Designing an antibody Fv against a DinB-like domain-containing protein

The target, from the Bacteroidota/Chlorobiota group: MVERPQPAEHIPYYTKYIDLVPETDVILAMSSEIVRTAEYLRSLPQSAGEKRYAPGKWSVKEVVGHMIDTERVMGQRALFFARKTPHALPGYEPDDWVNASTFGKQSMEDLISEFENVRKGHVFMFKGFGPDVWSRKGIGSGNPFTVRALAFIIVGHERHHVAILKERYA

The starting heavy and light variable domains: VH: EVQLVESGGGLVQPGGSLRLSCAASGFTILKRFIHWVRQAPGKGLEWVASILRFVSLTYYADSVKGRFTISADTSKNTAYLQMNSLRAEDTAVYYCARPRHYRVTDYWGQGTLVTVSS VL: DIQMTQSPSSLSASVGDRVTITCRASQSVYNYLAWYQQKPGKAPKLLIYSASTLYSGVPSRFSGSRSGTDFTLTISSLQPEDFATYYCQQLLLYPFTFGQGTKVEIK

In silico complex, binder last:
Amino acid sequence: MVERPQPAEHIPYYTKYIDLVPETDVILAMSSEIVRTAEYLRSLPQSAGEKRYAPGKWSVKEVVGHMIDTERVMGQRALFFARKTPHALPGYEPDDWVNASTFGKQSMEDLISEFENVRKGHVFMFKGFGPDVWSRKGIGSGNPFTVRALAFIIVGHERHHVAILKERYA
Amino acid sequence: EVQLVESGGGLVQPGGSLRLSCAASGFTILKRFIHWVRQAPGKGLEWVASILRFVSLTYYADSVKGRFTISADTSKNTAYLQMNSLRAEDTAVYYCARPRHYRVTDYWGQGTLVTVSS
Amino acid sequence: DIQMTQSPSSLSASVGDRVTITCRASQSVYNYLAWYQQKPGKAPKLLIYSASTLYSGVPSRFSGSRSGTDFTLTISSLQPEDFATYYCQQLLLYPFTFGQGTKVEIK
């Protein structure tokens, strides 16, 4: 069983995401969360993918794409730190990545399917980690993370953005 | 309409085996948790096992670990509970149930009775 | 394991009475708690999820509340169809344990 990360396992910035994950079984949380998120996204009318709640804000497709991008980054950090890589990993700028993307040209179903497959791969990766792996750590974007903190951030970040989709893009 | 139909219960001697089936309709079981929950005669509900086939995730109660195996066949839209080394205390009505998500169980089957007796 | 202690184990009440059933968790389960109703020979039915959210189609006389690790199911005005056994279940952490049940009987 994986414990929730202690404050020292990440910088305070990520507390807002980790606080959205009260569960201690993060593998269960990420497995069930993607099911709920995919069901919600598939319930939206096809035209909803282009909706923005204000000028200059991301579309629904771009928010989904951002969740996928962020999960890939945090998953890659978790993999590297699980493998005891000695080098620090880079950061990224979410707005720059969305602007360089093709999310707006992709179908919602392709984005949802990508999200499910990325999550499935990470569930298998995290499931395979032995107990000592979860406390392994490294540097991403100049900041320390444990493998455990990265897993919780993935779930919390998803919850954060799905809440925004439900609240503002309705 | 969502339905879950259990089958495969019956009388079995201690040490024997049974396989329960939970046939689902109105949804696909691939991307949903399926739970087995049992209730001994005159007693309360006890969670037994859970499966999420999509990510090959299974959980078992300590009382059945090593003796019971939960599985799912998506081509038949059916979950199974293989029960080995059965004991008298395994006597119960066995329900399969689908949570809306793992925190809310909103669909239950009618149950199938397993009796373990000499 | 998180133990769920339900009280009372049984109660007798009349139609129209306010009925209160409590469930105590051995540790915090936040709002990951559900209440079920079960009639003899039938499968359980969901009443309340997330501690206080009424499931679709459940009469508004049912309500749930939480104070720390204590959870309460209330039936504001008992009806003849409410005579049943009620269970809580925590859904935070495997194993997803149930309370032992509360049987509500007619006087």
């Amino acid at each position: 069983m994986v414990e929730r990360p202690q404050p020292a396992e990440h910088i305070p910035y990520y507390t807002k995401y980790i606080d959205l994950v009260p569960e201690t079984d993060v593998i269960l949380a990420m497995s069930s969360e993607i099911v709920r998120t995919a069901e919600y996204l598939r319930s939206l009318p096809q035209s909803a993918g282009e909706k923005r709640y204000a000028p200059g804000k991301w579309s629904v497709k771009e928010v989904v794409g951002h969740m996928i991008d962020t999960e890939r980054v945090m998953g890659q950090r978790a993999l590297f730190f699980a493998r005891k890589t000695p080098h620090a990993l880079p950061g990224y700028e979410p707005d720059d990545w969305v602007n360089a993307s093709t999310f707006g040209k992709q179908s919602m179903e392709d984005l949802i399917s990508e999200f499910e497959n990325v999550r499935k791969g990470h569930v298998f990766m995290f499931k395979g980690f032995g107990p000592d792996v979860w406390s392994r750590k490294g540097i991403g974007s100049g900041n320390p993370f444990t493998v455990r903190a990265l897993a919780f951030i993935i779930v919390g970040h998803e919850r954060h953005h799905v809440a925004i989709l439900k609240e503002r893009y309705a | 309409e969502v339905q879950l139909v259990e089958s495969g219960g019956g009388l079995v001697q201690p040490g024997g085996s049974l396989r329960l089936s939970c046939a689902a309709s109105g949804f696909t079981i691939l991307k949903r948790f399926i739970h087995w929950v049992r209730q001994a005669p005159g007693k309360g509900l006890e969670w037994v096992a859970s499966i999420l086939r999509f990510v090959s995730l299974t959980y078992y109660a300590d009382s059945v670990k090593g003796r019971f195996t939960i599985s799912a066949d998506t081509s038949k839209n059916t979950a199974y509970l293989q029960m080995n080394s059965l004991r008298a205390e395994d006597t119960a009505v066995y329900y399969c149930a689908r949570p809306r998500h793992y925190r809310v169980t909103d669909y239950w089957g009618q149950g199938t009775l397993v009796t373990v007796s000499s | 394991d998180i133990q769920m202690t339900q009280s009372p184990s049984s109660l007798s009440a009349s139609v129209g009475d306010r009925v209160t059933i409590t469930c105590r968790a051995s540790q915090s389960v936040y709002n990951y708690l559900a209440w079920y109703q079960q009639k003899p020979g039938k499968a359980p039915k969901l009443l309340i999820y997330s501690a206080s959210t009424l499931y679709s189609g459940v009469p508004s006389r049912f309500s749930g509340s939480r104070s720390g690790t204590d959870f309460t199911l209330t039936i504001s005005s008992l009806q003849p169809e409410d005579f049943a056994t009620y269970y809580c279940q925590q859904l935070l952490l495997y194993p997803f344990t149930f309370g032992q049940g509360t049987k509500v009987e007619i006087k």

The site includes a target loop, P22 to D25, and helical stretches from I27 to R42 and E116 to K127, with R159 nearby. At the start, the light chain rests on the loop and L28, while the heavy chain spans the helices. Antibody residues are labelled heavy or light and numbered sequentially along each chain; unlabelled residues are the target's. None of these binders has been made or tested, and all structures and outcomes are predictions.

1. What does heavy F54L do in CDR-H2? It is predicted to be very harmful. In the starting design, the phenylalanine lies against target E116 and K120; with leucine, the antibody cannot be placed reliably. Those long side chains may need the broad face of a ring to rest on.

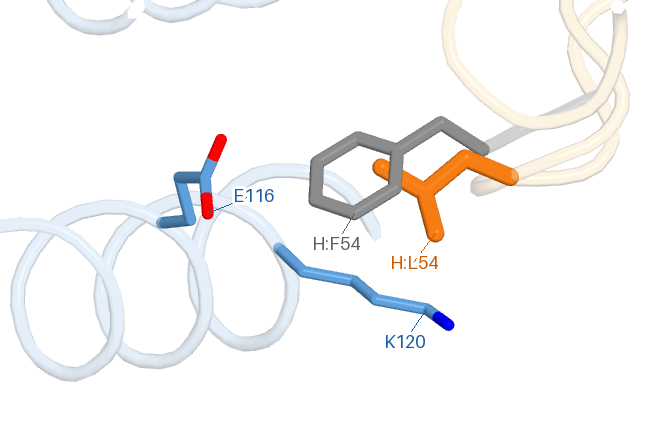
Heavy F54L, overlaid on the earlier pose, near target E116 and K120, with the old side chain gray, the new one orange and the target's residues blue. Dashes in these pictures mark polar contacts in a single prediction; the discussion ignores those that don't recur across predictions.

2. How do heavy S56E and light Y32L fare together? The variant ranks lower than the start. The serine sits against target F124, its backbone hydrogen-bonded to K127, and the tyrosine touches P22. No dependable binding pose remains. Glutamate may be too large or charged beside F124, or leucine a poor partner for the proline, but the pair cannot be separated.

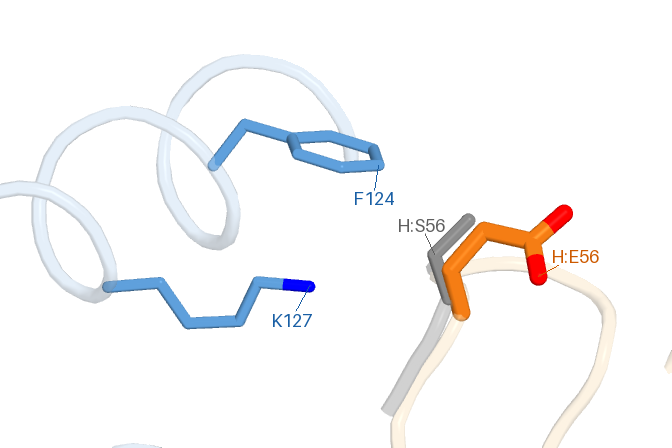
Heavy S56E with target F124 and K127.

3. What about heavy L52N with light L91V? The ranking falls far below the start. Heavy L52 rests on target S31, whereas light L91 has no consistent contact, and the variant's placement is uncertain. A polar amide may spoil a close nonpolar fit, although the valine could also disturb CDR-L3 from behind the interface.

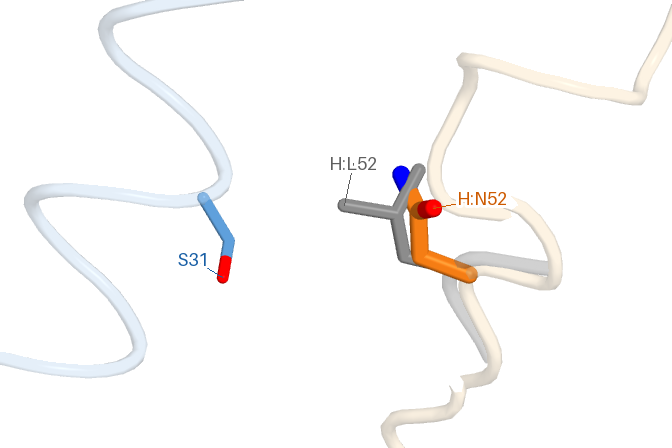
Heavy L52N, overlaid on the earlier pose, with target S31.

4. What happens with light F96M in CDR-L3? This variant ranks much lower. The phenylalanine presses against target L28, and with methionine no convincing pose emerges. Both are hydrophobic, so the ring's shape and rigidity probably matter.

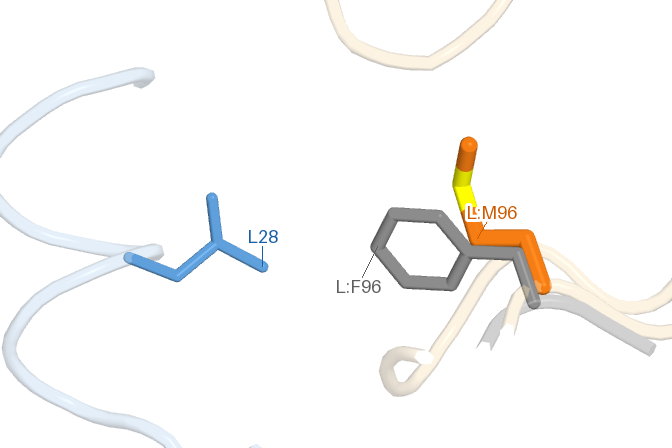
Light F96M with target L28.

5. And light L93D, in the same loop? It is predicted to be very helpful and becomes the best design so far. Leucine only grazes target T24 and D25, whereas aspartate hydrogen-bonds to T24. A short hydrogen-bond acceptor seems to suit this polar loop, despite the nearby acidic residues. The gain comes even though heavy L57 loses contact with L28.

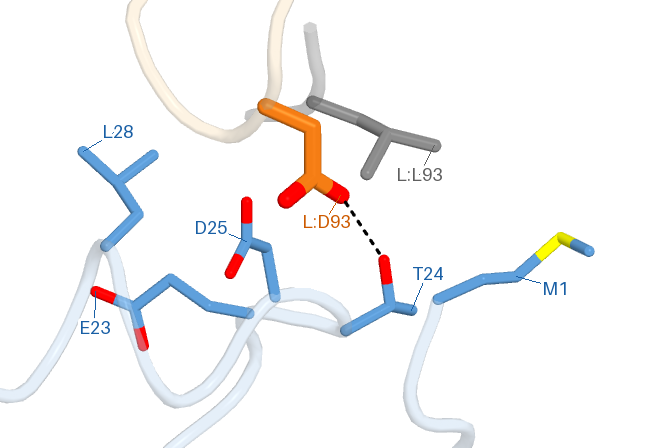
Light L93D with target M1, E23, T24, D25 and L28.

6. What does heavy Y102N bring to CDR-H3? It ranks far below the best design so far. In that design, the tyrosine hydrogen-bonds to target E23 and R159 and leans on S32. With asparagine, the pose becomes uncertain. An amide can also form hydrogen bonds, but probably lacks the reach and surface to span these partners.

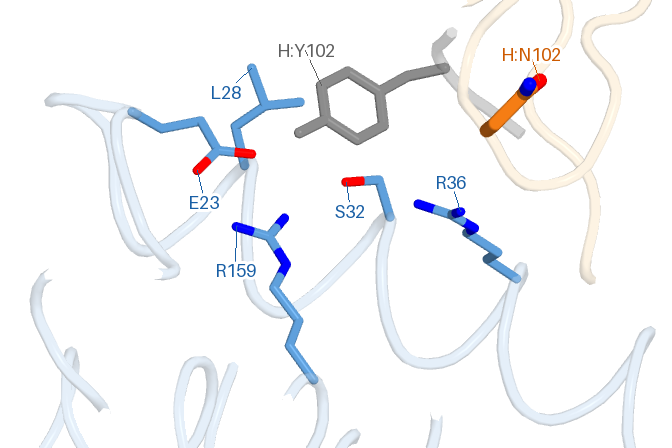
Heavy Y102N, overlaid on the earlier pose, with target E23, L28, S32, R36 and R159.

7. Does heavy I29L in CDR-H1 make a difference? It is predicted to be harmless, with about the same ranking, and is not kept. Neither side chain touches the target consistently, as might be expected of a neutral swap between isomers. Elsewhere, heavy Y59 settles against target D25 and heavy Y102 comes off S32.

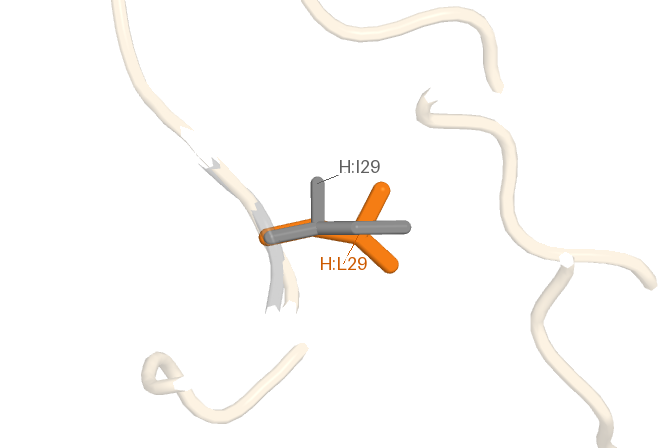
Heavy I29L, with no target residue close enough to be drawn.

8. How does light Y94V in CDR-L3 compare? It ranks higher and is carried forward with light L93D. Tyrosine lies against target L28, while valine merely brushes D25 and L28. However, heavy Y59 gains a hydrogen bond to the L28 backbone, and heavy R103 moves against S32 as heavy Y102 leaves it. The smaller side chain may give the heavy chain room to seat better.

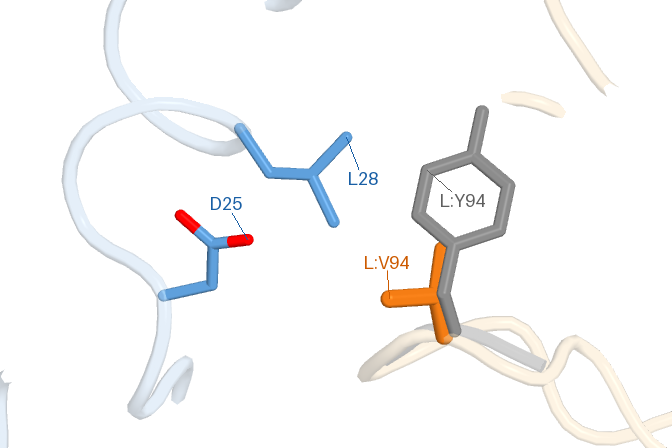
Light Y94V with target D25 and L28.

9. What follows from heavy R103Y in CDR-H3? The prediction is that it is very harmful. Arginine forms a salt bridge with target E23, lies along L28 and S32, and hydrogen-bonds to S32. Tyrosine holds none of these contacts, and the bond from heavy Y59 to the L28 backbone goes too. Arginine's reach and charge appear to outweigh any repulsion from nearby R159.

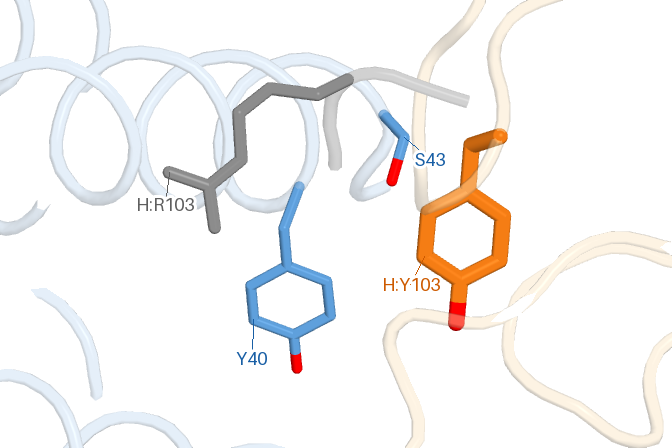
Heavy R103Y, with the old binder overlaid on the new pose, near target Y40 and S43.

10. Where does heavy V104A with light Y32W stand? The pair ranks higher, and both mutations join the best design so far. Heavy position 104 has no regular target contact before or after. Light Y32 rests on target P22, while the tryptophan only skims P22, E23 and R159. Elsewhere, heavy F33 gains contact with S31, heavy L57 with I27 and heavy R100 with E39, while heavy Y102 lifts off R36 and heavy R103 lies less closely on S32. The benefit may come from this resettling, and neither mutation can be credited alone.

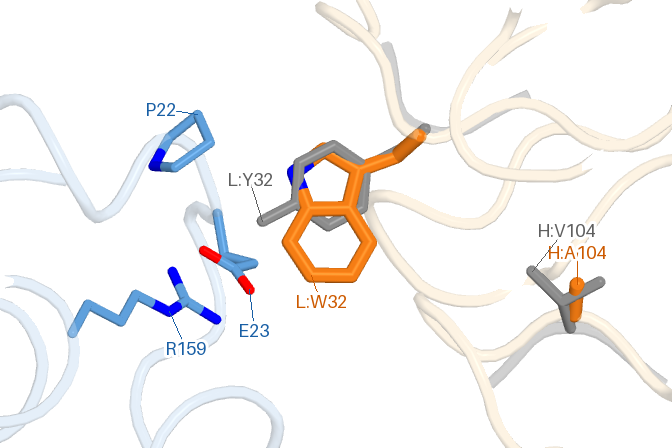
Light Y32W and heavy V104A, with target P22, E23 and R159.

11. What comes of pairing heavy F54L with light Y30S? The variant ranks much lower. The original rings cover target E116 and K120, and P22, respectively; without them, no reliable pose is found. Heavy F54L alone was very harmful in the first prediction and could explain the drop, so little can be concluded about the serine.

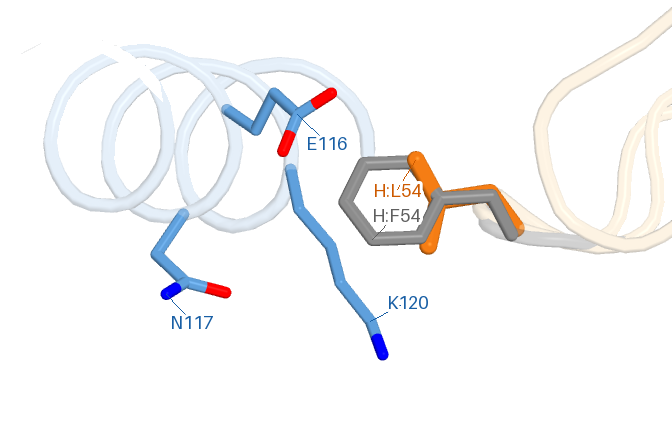
Heavy F54L, overlaid on the earlier pose, with target E116, N117 and K120.

12. And light Y30A alone, in CDR-L1? The ranking is essentially unchanged, and the tyrosine stays. Alanine still touches target P22, which suggests that this contact does not need an aromatic ring.

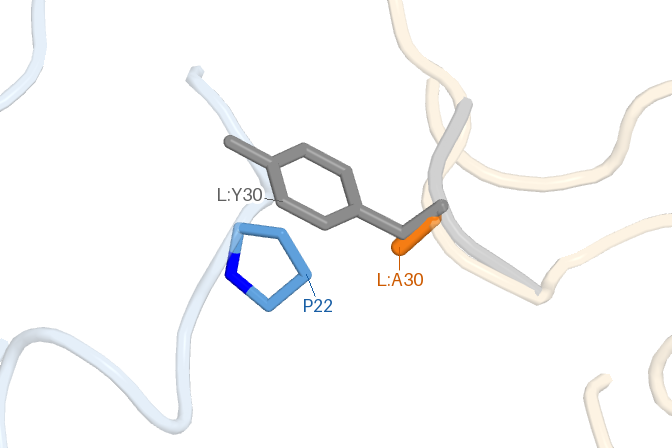
Light Y30A with target P22.

13. What is the effect of heavy F54E with light D93L? Together they are predicted to be very harmful. Glutamate stays against target K120 and forms a salt bridge with it, but gives up E116. Leucine loses the aspartate's hydrogen bonds to T24 and to the backbone of T24 and D25. Heavy K31 and heavy L52 also loosen from E116 and S31, while heavy F33 and heavy V55 pick up L28 and F124. The new salt bridge does not rescue a pair that removes the ring and reverses a helpful mutation, though each one's share is unknown.

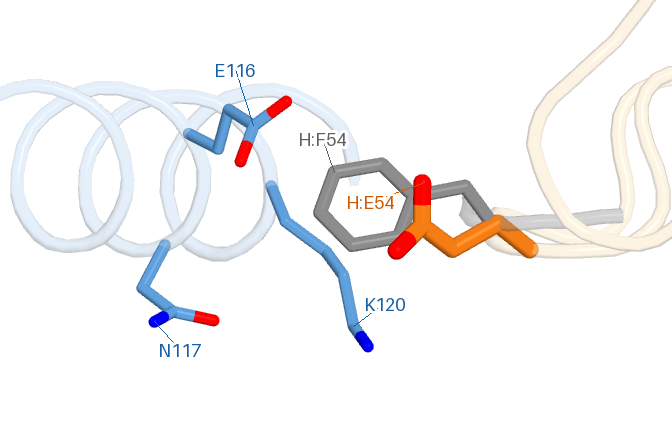
Heavy F54E with target E116, N117 and K120.

14. How does heavy F33I in CDR-H1 turn out? It ranks far lower. Phenylalanine covers target S31 and S32, whereas isoleucine makes only glancing contact with L28. Heavy K31 loosens from E116, heavy L52 leaves V35, and heavy Y59 loses its bond to the L28 backbone. New contacts from heavy L57 to K127 and light W32 to P22 and E23 do not compensate. A flat ring probably fills the space over the small serines better than a branched chain.

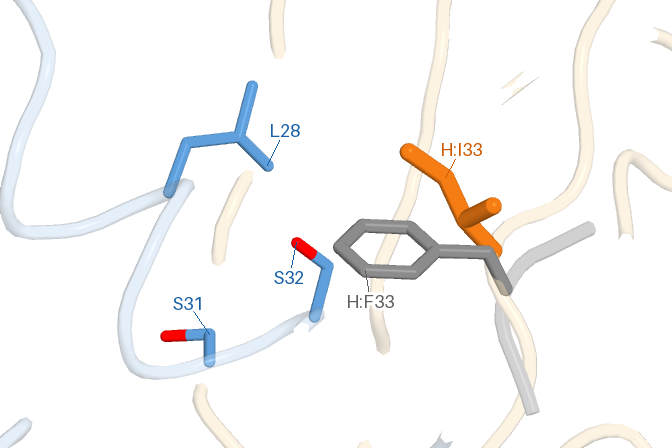
Heavy F33I with target L28, S31 and S32.

The best design overall is variant 10, carrying heavy V104A and light Y32W, L93D and Y94V. It ranks far higher than the start, and its interface is predicted with confidence.

Its sequence: VH: EVQLVESGGGLVQPGGSLRLSCAASGFTILKRFIHWVRQAPGKGLEWVASILRFVSLTYYADSVKGRFTISADTSKNTAYLQMNSLRAEDTAVYYCARPRHYRATDYWGQGTLVTVSS VL: DIQMTQSPSSLSASVGDRVTITCRASQSVYNWLAWYQQKPGKAPKLLIYSASTLYSGVPSRFSGSRSGTDFTLTISSLQPEDFATYYCQQLLDVPFTFGQGTKVEIK

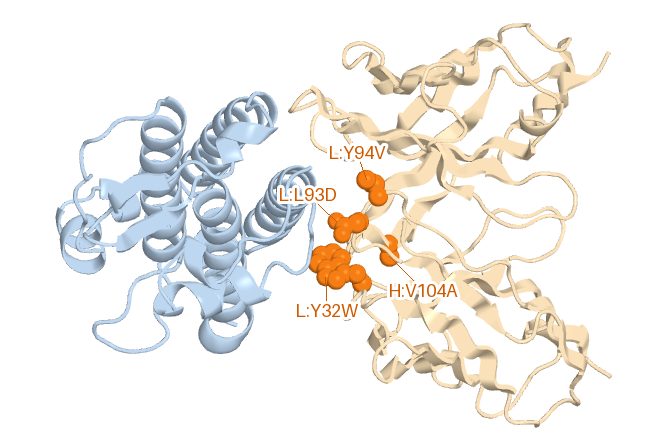
The final complex, with the target pale blue, the binder pale orange and side chains that differ from the start as orange spheres.

What does this target want from a binder? The predictions favor aromatic rings at heavy 33 over target S31 and S32, at heavy 54 over E116 and K120, and at light 96 against L28. They favor aspartate at light 93 for the T24–D25 loop, arginine at heavy 103 for E23 and S32, and valine over tyrosine at light 94. Tyrosine also ranks above asparagine at heavy 102, although it is not among the final design's steady contacts.

Other modelled contacts are not probed individually: salt bridges from heavy K31 to E116 and from heavy R32 and heavy R100 to E39, hydrogen bonds from heavy Y59 to D25 and L28, and backbone bonds from heavy V55 and heavy S56 to K127. Heavy 29 tolerates leucine and light 30 tolerates alanine. The predictions argue against replacing the three phenylalanines with nonaromatic side chains, even hydrophobic ones, and against giving up the polar contacts at light 93 and heavy 103.